The target was a PadR family transcriptional regulator from the TACK group.

Target sequence: MFNTKLKKIILHILRDKGGLHAYGIIKAFNEYTLGYYKPSTGALYPALKSLVEEGMVEEALVDGRKIYRLTDKGRIAISLDTPLQEHIKRVIAKDAPYRELWNIGKTIFSNWDKLDNSRREKVKMLVNEFEIRIREVIEGG

Starting binder sequence: MSDAELFEKFLEFFINVLSELKYYIEKFVYSDDDNDDKEEFVQFLKRAIKAISKIIKKLSKRLKKVLKEIEKEKQ

The two are predicted to dock like this:
């Protein structure tokens, strides 16, 4: 059986988020790639059409709008998990604070040269205090 | 904590996150599955691997400089 990489990710998006219209699928790609990728309509609609023709995805009309969702066949096809989706979820998704920690570091690095010594010391104090408090939560139960 | 020690912590975190992401993108793109190398998404993933590699290289060079600075501070 032959699957493209785009179609694989679409199936996992629909499993994770439920039925979505096409814009919702594009938004999910954007979220999963931290804003770096949005499939073009020229790539997305042929992939969706192919998934529908293969019986993996079905179209439904909800309030006058086309919604795409997994069929039973589609759910079975992705029941054999792929490592990328799972690791993307851990690294990029909201359940771990990786995005927040990344953004804190980016803010510090991008602005460091603009800070006077007083503000630099305040930033270091905040980071040190944050680390201590996190350790207390982890160790103190 | 010194400025260098602060930068070390975040540089190590950034490198680790990016290295892990690169590893799993590479596994996905270069698995034994048949792929259409012309597929838009595959081309994006290959560009992402290259971009991530360049960022890791830059961060690693900066981390080396920061580690040398920390070693000097201990003297």

All structures and binding outcomes here were predictions drawn from modeled complexes, and none was measured.

When it came to serine in place of the binder's Met1, glutamate in place of Phe14 and isoleucine in place of Val29, predicted binding got worse. Phe14, in the first helix, had lain against the target's Trp102, Gly105 and Phe109; glutamate kept only Trp102, and its charge probably suited that greasy surface poorly. Ser1 gave up the target's Val127, while position 29 stayed marginal.

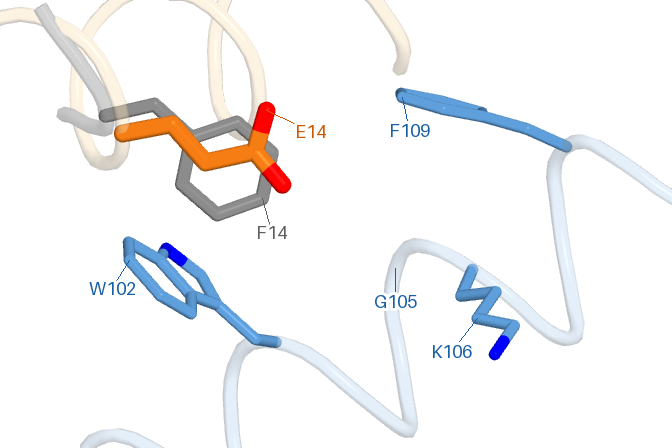
Glutamate in place of Phe14 near the target's Trp102, Gly105 and Phe109, with the old side chain gray, the new one orange and target residues blue. These views use one predicted model apiece and draw its polar contacts as dashes; the discussion ignores those that don't recur across predictions.

With glutamine in place of Met1, tryptophan in place of Phe10 and leucine in place of Phe28, modeled binding weakened. In the first helix, Trp10 no longer reached the target's Phe109 or Val127, and Leu28 lost its Ile9. Glutamine only grazed the target, so all three positions shed nonpolar contact.

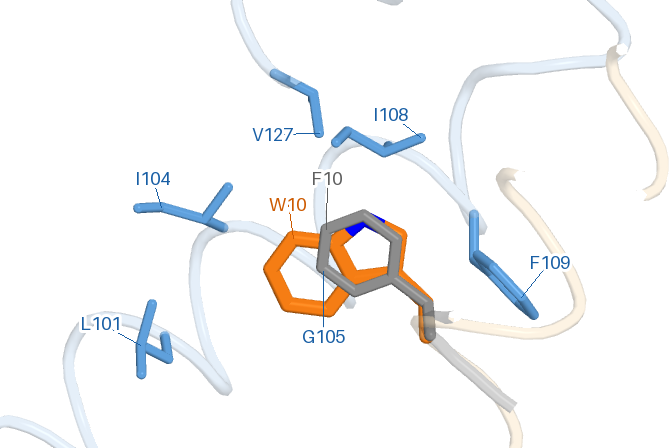
Tryptophan in place of Phe10, among the target's Ile104, Gly105, Ile108, Phe109 and Val127.

Incorporating aspartate in place of each of Asn35, Glu39 and Phe41 reduced predicted affinity. Phe41, early in the second helix, had nestled among the target's Lys5, Leu6, Ile9, Phe29 and Tyr37, whereas aspartate held only Tyr37, adding a hydrogen bond. In the binder's loop, the shorter Asp39 lost hydrogen bonds to the target's backbone, and Asp35 made no lasting contact.

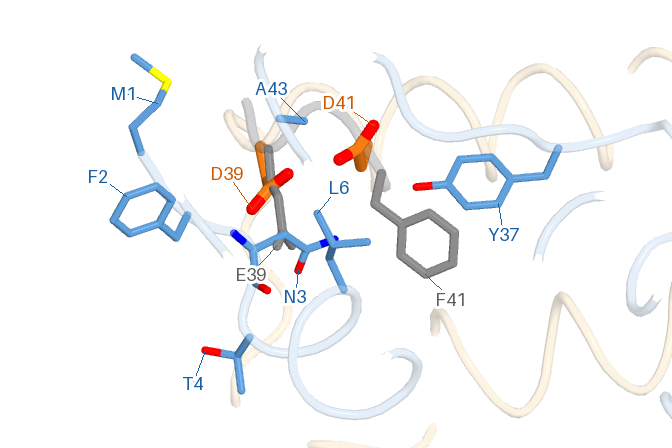
Aspartate in place of Phe41 and Glu39, near the target's Asn3, Leu6 and Tyr37.

When valine in place of Tyr24 and aspartate in place of both Phe41 and Ile55 were modeled, the complex was stabilized, and this became the parent sequence. In the second helix, Asp55 hydrogen-bonded to the target's Tyr36 from a previously idle position, while Asp41 nearly left the interface. Val24 still touched the target's His87, without tyrosine's hydrogen bond, and the binder's Leu18 and Leu21 gained contacts along the target's Thr33, Leu34 and Tyr36. Since Asp41 had also appeared in a losing trial, its partners probably mattered.

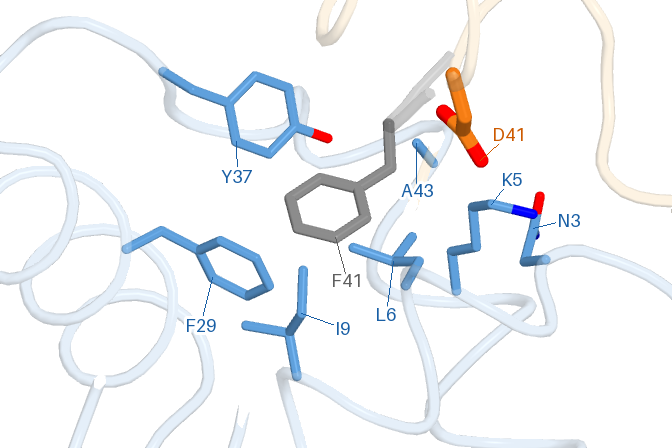
Aspartate in place of Phe41, with the target's Asn3, Lys5, Leu6, Ile9, Phe29 and Tyr37.

The next trial put serine in place of Asp3, tyrosine in place of Phe13 and phenylalanine in place of Leu18; binding dropped sharply, per the model. No reliable arrangement emerged, so the new contacts were unknown. In the parent's first helix, Asp3 had paired with the target's Lys124, and Phe13 and Leu18 had both touched its Trp102. Lost charge pairing or crowding could have been responsible.

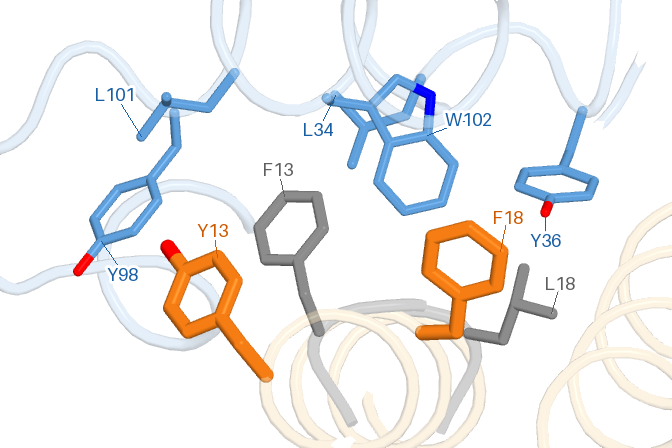
Phenylalanine in place of Leu18 and tyrosine in place of Phe13, around the target's Tyr36, Tyr98 and Trp102.

For leucine in place of Phe10, aspartate in place of Glu39 and tyrosine in place of Leu59, the prediction was enhanced binding, and all three were carried forward. Late in the second helix, where leucine had been unengaged, Tyr59 reached the target's Phe109 and hydrogen-bonded to its Lys106. Asp39 picked up the target's Asn3, while Leu10 kept only its Ile108. The new aromatic contact plausibly helped, though no substitution was tested alone.

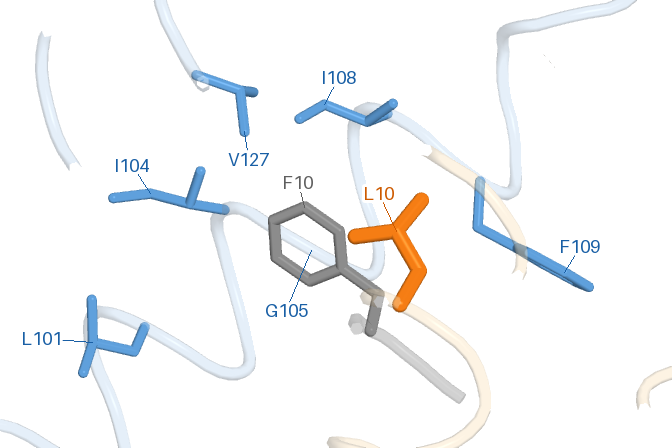
Leucine in place of Phe10, beside the target's Gly105, Ile108, Phe109 and Val127.

As for glutamine in place of Met1 and isoleucine in place of Leu6, computed binding got worse. At the start of the first helix, Leu6 had bridged the target's Trp112 and Val127; isoleucine, branched closer to the backbone, met Lys124 instead. Gln1 also let go of the target's Val127, apparently loosening this end of the binder.

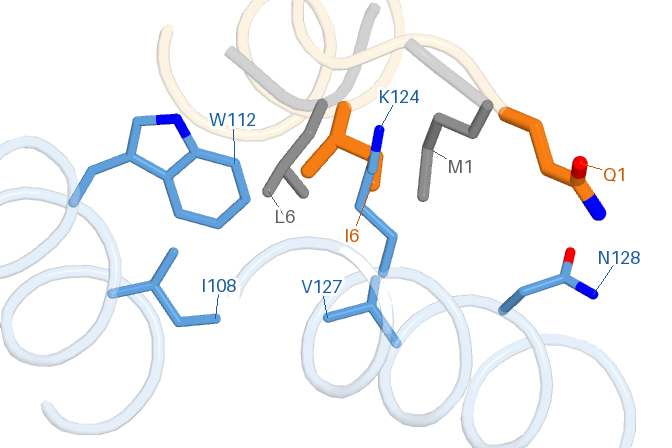
Isoleucine in place of Leu6 and glutamine in place of Met1, near the target's Trp112, Lys124 and Val127.

With threonine in place of Asp3, valine in place of Leu6 and serine in place of Asp41, predicted binding weakened greatly. Neutral Thr3 could not keep the salt bridge to the target's Lys124, and both it and Val6 lost the target's Trp112. The binder's Lys9 also parted from the target's Glu131. Ser41 added hydrogen bonds to the target's Asn3 and Leu6, evidently too little to compensate.

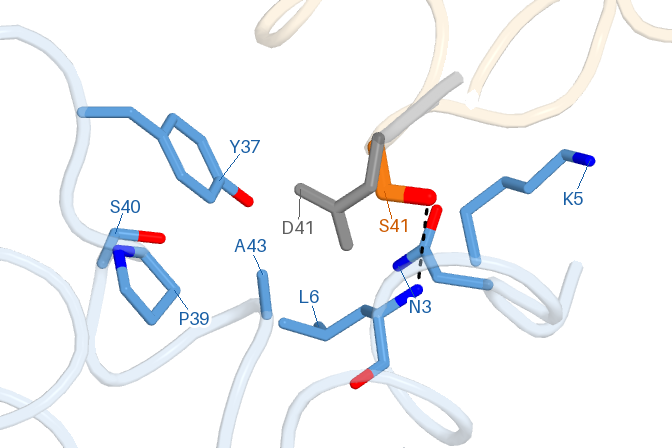
Serine in place of Asp41, beside the target's Asn3, Lys5 and Leu6.

Incorporating methionine in place of Phe7 and tyrosine in place of Lys27 boosted predicted affinity, giving a new parent sequence. Met7 preserved the contacts with the target's Phe109 and Trp112. Late in the first helix, lysine had leaned on the target's His87; tyrosine laid its ring against Leu84 and Ile88 and hydrogen-bonded to Thr82, a good match for a nonpolar patch with a polar rim. The binder's Glu20, Tyr23 and Val24 gained contacts nearby, although its Phe28 lost some.

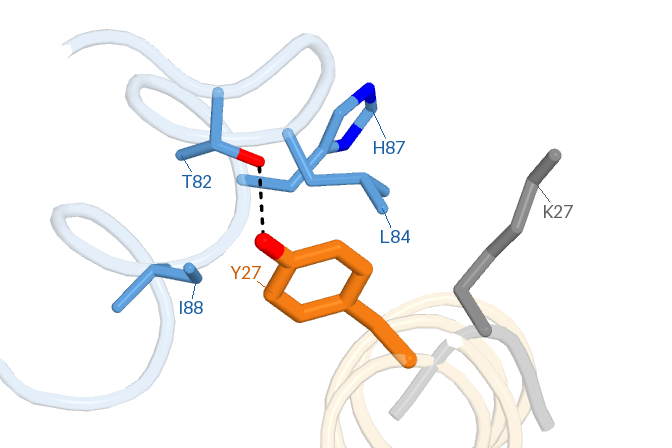
Tyrosine in place of Lys27, with the target's Thr82, Leu84, His87 and Ile88.

When glutamate in place of Met1 and valine in place of Asp41 were modeled, the complex was destabilized. Glu1 made a backbone hydrogen bond to the target's Lys124 but surrendered methionine's packing there and on Val127. Val41 traded the target's Ala43 for Leu6, and the binder's Tyr23 and Val24 slipped off the target's Leu84 and Ile88, respectively.

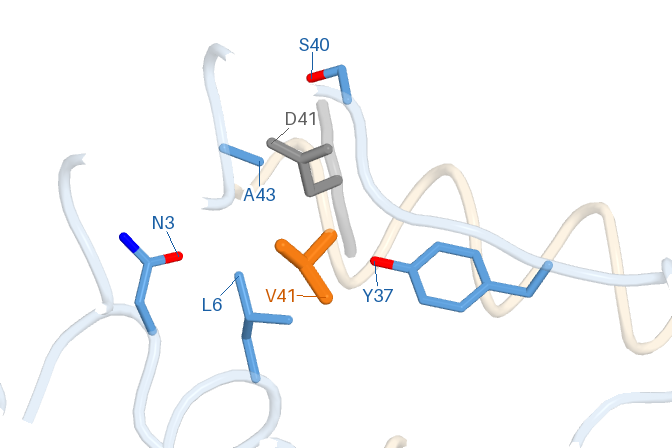
Valine in place of Asp41, near the target's Leu6, Tyr37 and Ala43.

Another trial had histidine in place of Ile25 and leucine in place of Asp41; binding fell steeply, per the model, and no dependable complex was found. Ile25 had merely brushed the target's Thr33, and Asp41 had rested on its Ala43, so the old contacts did not explain a loss this large.

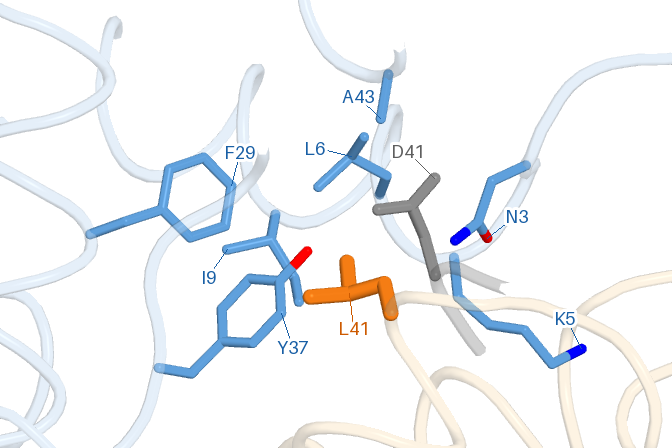
Leucine in place of Asp41, laid onto the parent's pose near the target's Leu6, Tyr37 and Ala43.

For tryptophan in place of Asp3, leucine in place of Lys9 and valine in place of Leu21, the prediction was much reduced binding. Trp3 packed against the target's Trp112, Lys124 and Val127 but forfeited salt bridges to Arg120 and Lys124, while the binder's Met1 and Leu6 lost contacts there. Leu9 abandoned the target's Glu131, and Val21 kept leucine's partners. Extra bulk seemed a poor exchange for paired charges.

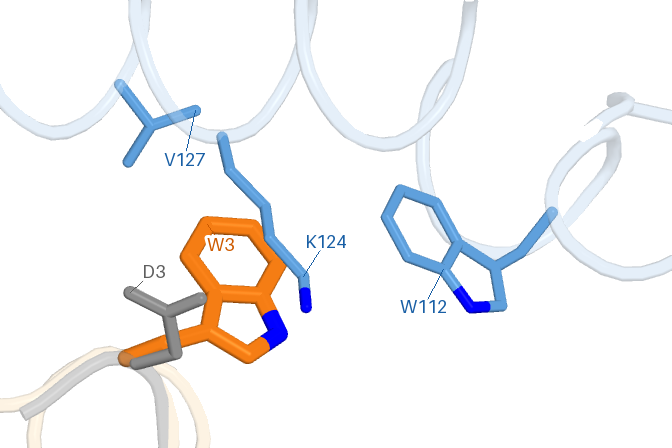
Tryptophan in place of Asp3, with the old binder laid onto the new pose beside the target's Trp112, Lys124 and Val127.

When it came to methionine in place of Lys9 and glutamate in place of Ala48, modeled binding got far worse. Methionine, being uncharged, lost the salt bridge to the target's Glu131. In the second helix, Glu48 still touched the target's Tyr36, but a long, charged side chain may have fitted badly where alanine had sat against the ring.

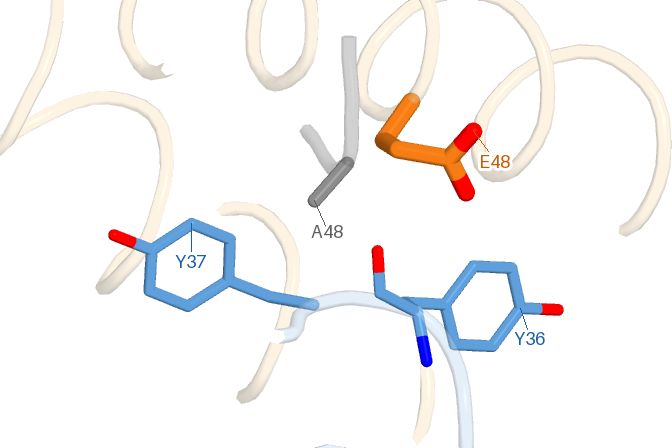
Glutamate in place of Ala48, next to the target's Tyr36 and Tyr37.

With tyrosine in place of Val24, phenylalanine in place of Asp41 and alanine in place of Asp55, predicted binding weakened. The binder shifted, and Phe41 recovered its original niche around the target's Leu6, Ile9 and Phe29. Ala55, however, lost the target's Tyr36, Tyr24 missed its Ile88, and other first-helix contacts fell away. Filling that niche may have come at the expense of the fit elsewhere.

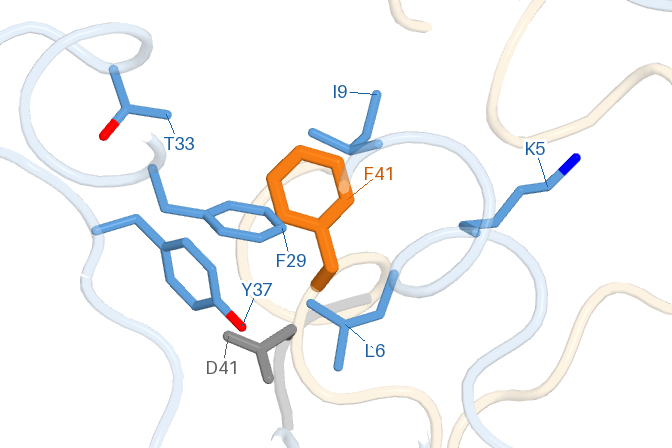
Phenylalanine in place of Asp41, with the old binder laid onto the new pose among the target's Leu6, Ile9, Phe29 and Tyr37.

Incorporating phenylalanine in place of both Leu10 and Tyr27, with lysine in place of Arg62, reduced computed affinity. Lacking a hydroxyl, Phe27 could not hydrogen-bond to the target's Thr82, and it also left Ile88. The parent's Leu10 had by now settled against the target's Gly105, Ile108 and Phe109. Phe10 missed that last residue, and Lys62, in the second helix, only skimmed the ring that arginine had packed against.

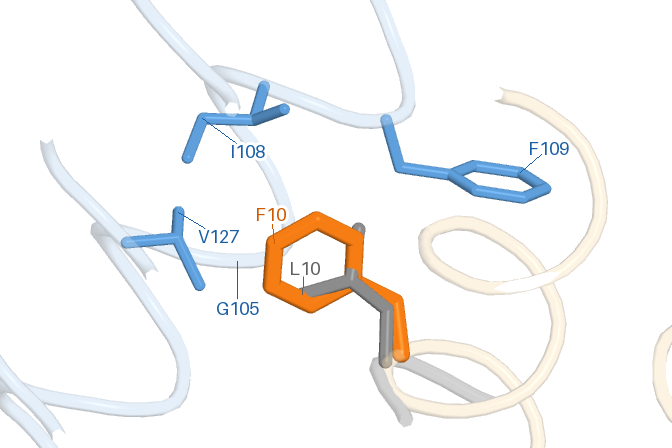
Phenylalanine in place of Leu10, near the target's Gly105, Ile108 and Phe109.

When phenylalanine in place of Met7, alanine in place of Asp55 and aspartate in place of Tyr59 were modeled, the complex was destabilized. Phe7 touched the same residues as methionine, so the likelier causes lay in the second helix, where Ala55 lost the hydrogen bond to the target's Tyr36 and Asp59 had no ring to offer its Phe109.

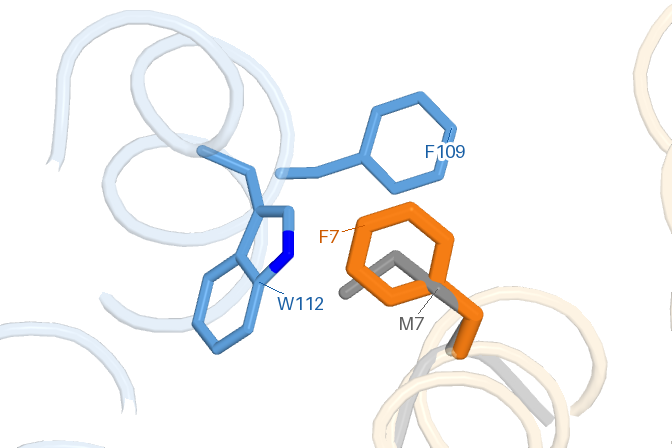
Phenylalanine in place of Met7, against the target's Phe109 and Trp112.

A further trial put isoleucine in place of Val17 and phenylalanine in place of Tyr59; binding dropped, per the model. Midway along the first helix, Ile17 kept the target's Trp102 but lost Tyr98, and the binder's Val24 and Tyr27 also shed contacts. Phe59 still met the target's Phe109. The extra carbon at position 17 may have disturbed the fit, though the missing hydroxyl could also have mattered.

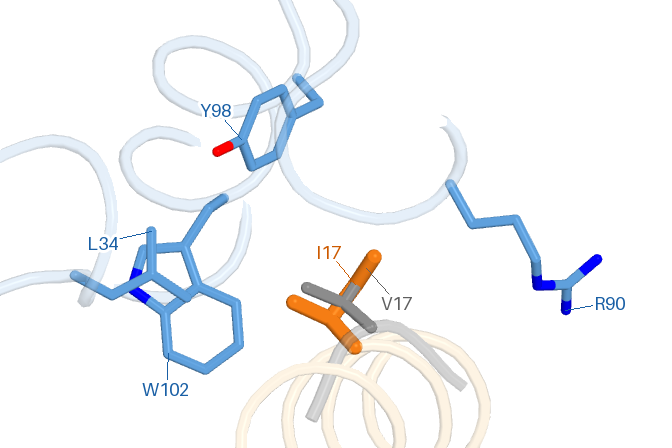
Isoleucine in place of Val17, beside the target's Tyr98 and Trp102.

For serine in place of Asp3, alanine in place of Phe14 and glycine in place of Tyr59, the prediction was greatly reduced binding. Ser3 offered the target's Lys124 a hydrogen bond where aspartate had made salt bridges. Ala14 scarcely reached the target's Trp102, and Gly59 lost contact altogether, so the target's Phe109 was stripped of its aromatic partners. Glycine probably also weakened the helix.

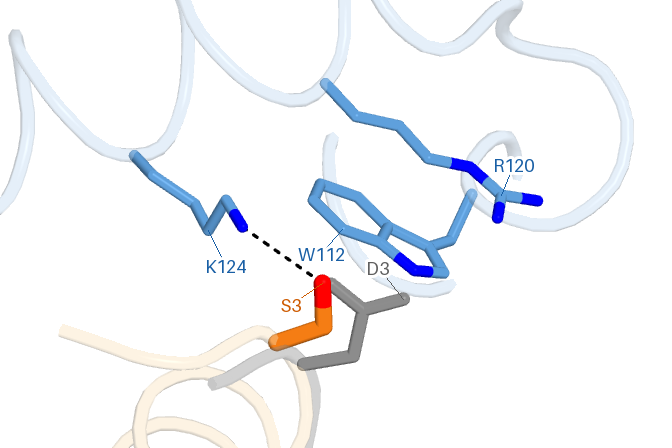
Serine in place of Asp3, near the target's Trp112, Arg120 and Lys124.

As for alanine in place of Lys9, aspartate in place of Phe28 and leucine in place of Phe44, predicted binding got far worse, with no trustworthy pose to inspect. In the parent sequence, Lys9 had paired with the target's Glu131, Phe28 had sat among its Lys8, Ile9, His12 and Ile88, and Phe44 had leaned on its Tyr37. Losing a charge pair and two rings plausibly removed too much support.

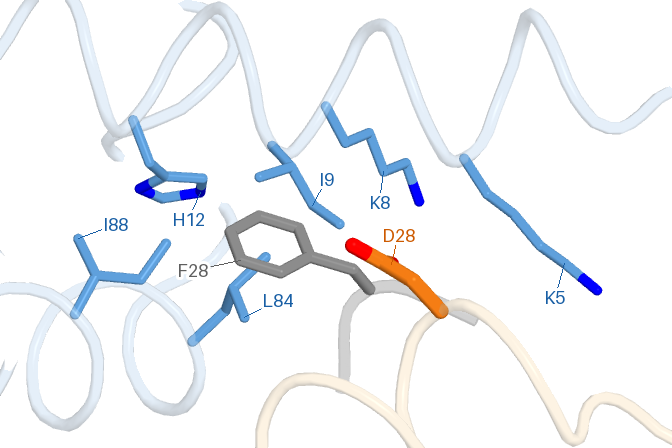
Aspartate in place of Phe28, with the target's Lys8, Ile9, His12 and Ile88.

The best design was therefore the parent sequence from the ninth trial, carrying Met7, Leu10, Val24, Tyr27, Asp39, Asp41, Asp55 and Tyr59. It was predicted to bind far better than the start, with a confidently modeled interface.

Final binder sequence: MSDAELMEKLLEFFINVLSELKYVIEYFVYSDDDNDDKDEDVQFLKRAIKAISKDIKKYSKRLKKVLKEIEKEKQ

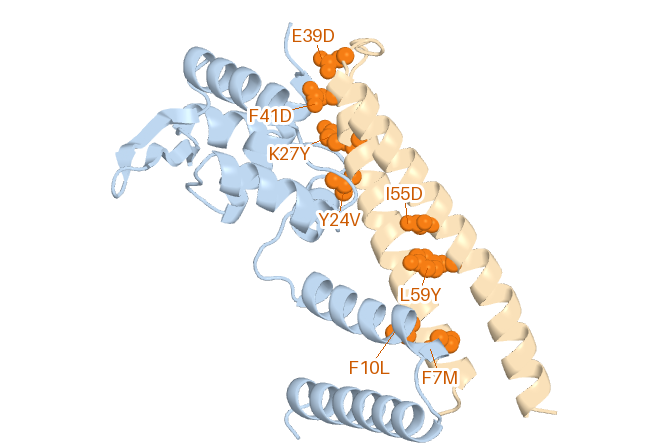
The whole final complex, with the target pale blue, the binder pale orange and side chains that differ from the start as orange spheres.

Bearing in mind that substitutions always came in groups, the predictions favored a long, largely nonpolar first-helix face. The binder's Met1, Leu6 and Met7 covered the target's Phe109, Trp112 and Val127 between them, while Leu10, Phe13, Phe14, Val17 and Leu18 followed the surface from Tyr98 and Trp102 to Phe109. An aromatic ring suited binder positions 14 and 28, whereas designs with compact side chains at 10, 17 and 24 fared better than those with larger ones.

They also favored well-placed polar groups: the binder's Asp3 facing the target's Arg120 and Lys124, Lys9 facing Glu131, Tyr27 reaching Thr82 across Leu84 and Ile88, and Asp55 meeting Tyr36. The second helix did best with Ala48 against the target's Tyr36, Tyr59 and Arg62 against its Phe109, and aspartate at 41 once Val24 and Asp55 were present.

What the predictions most consistently disfavored was neutralizing the binder's Asp3 or Lys9, since every such variant fared far worse. Polar replacements for Met1, and small or acidic residues at binder positions 14, 28 and 59 where the rings had been, likewise appeared only in designs predicted to bind more weakly.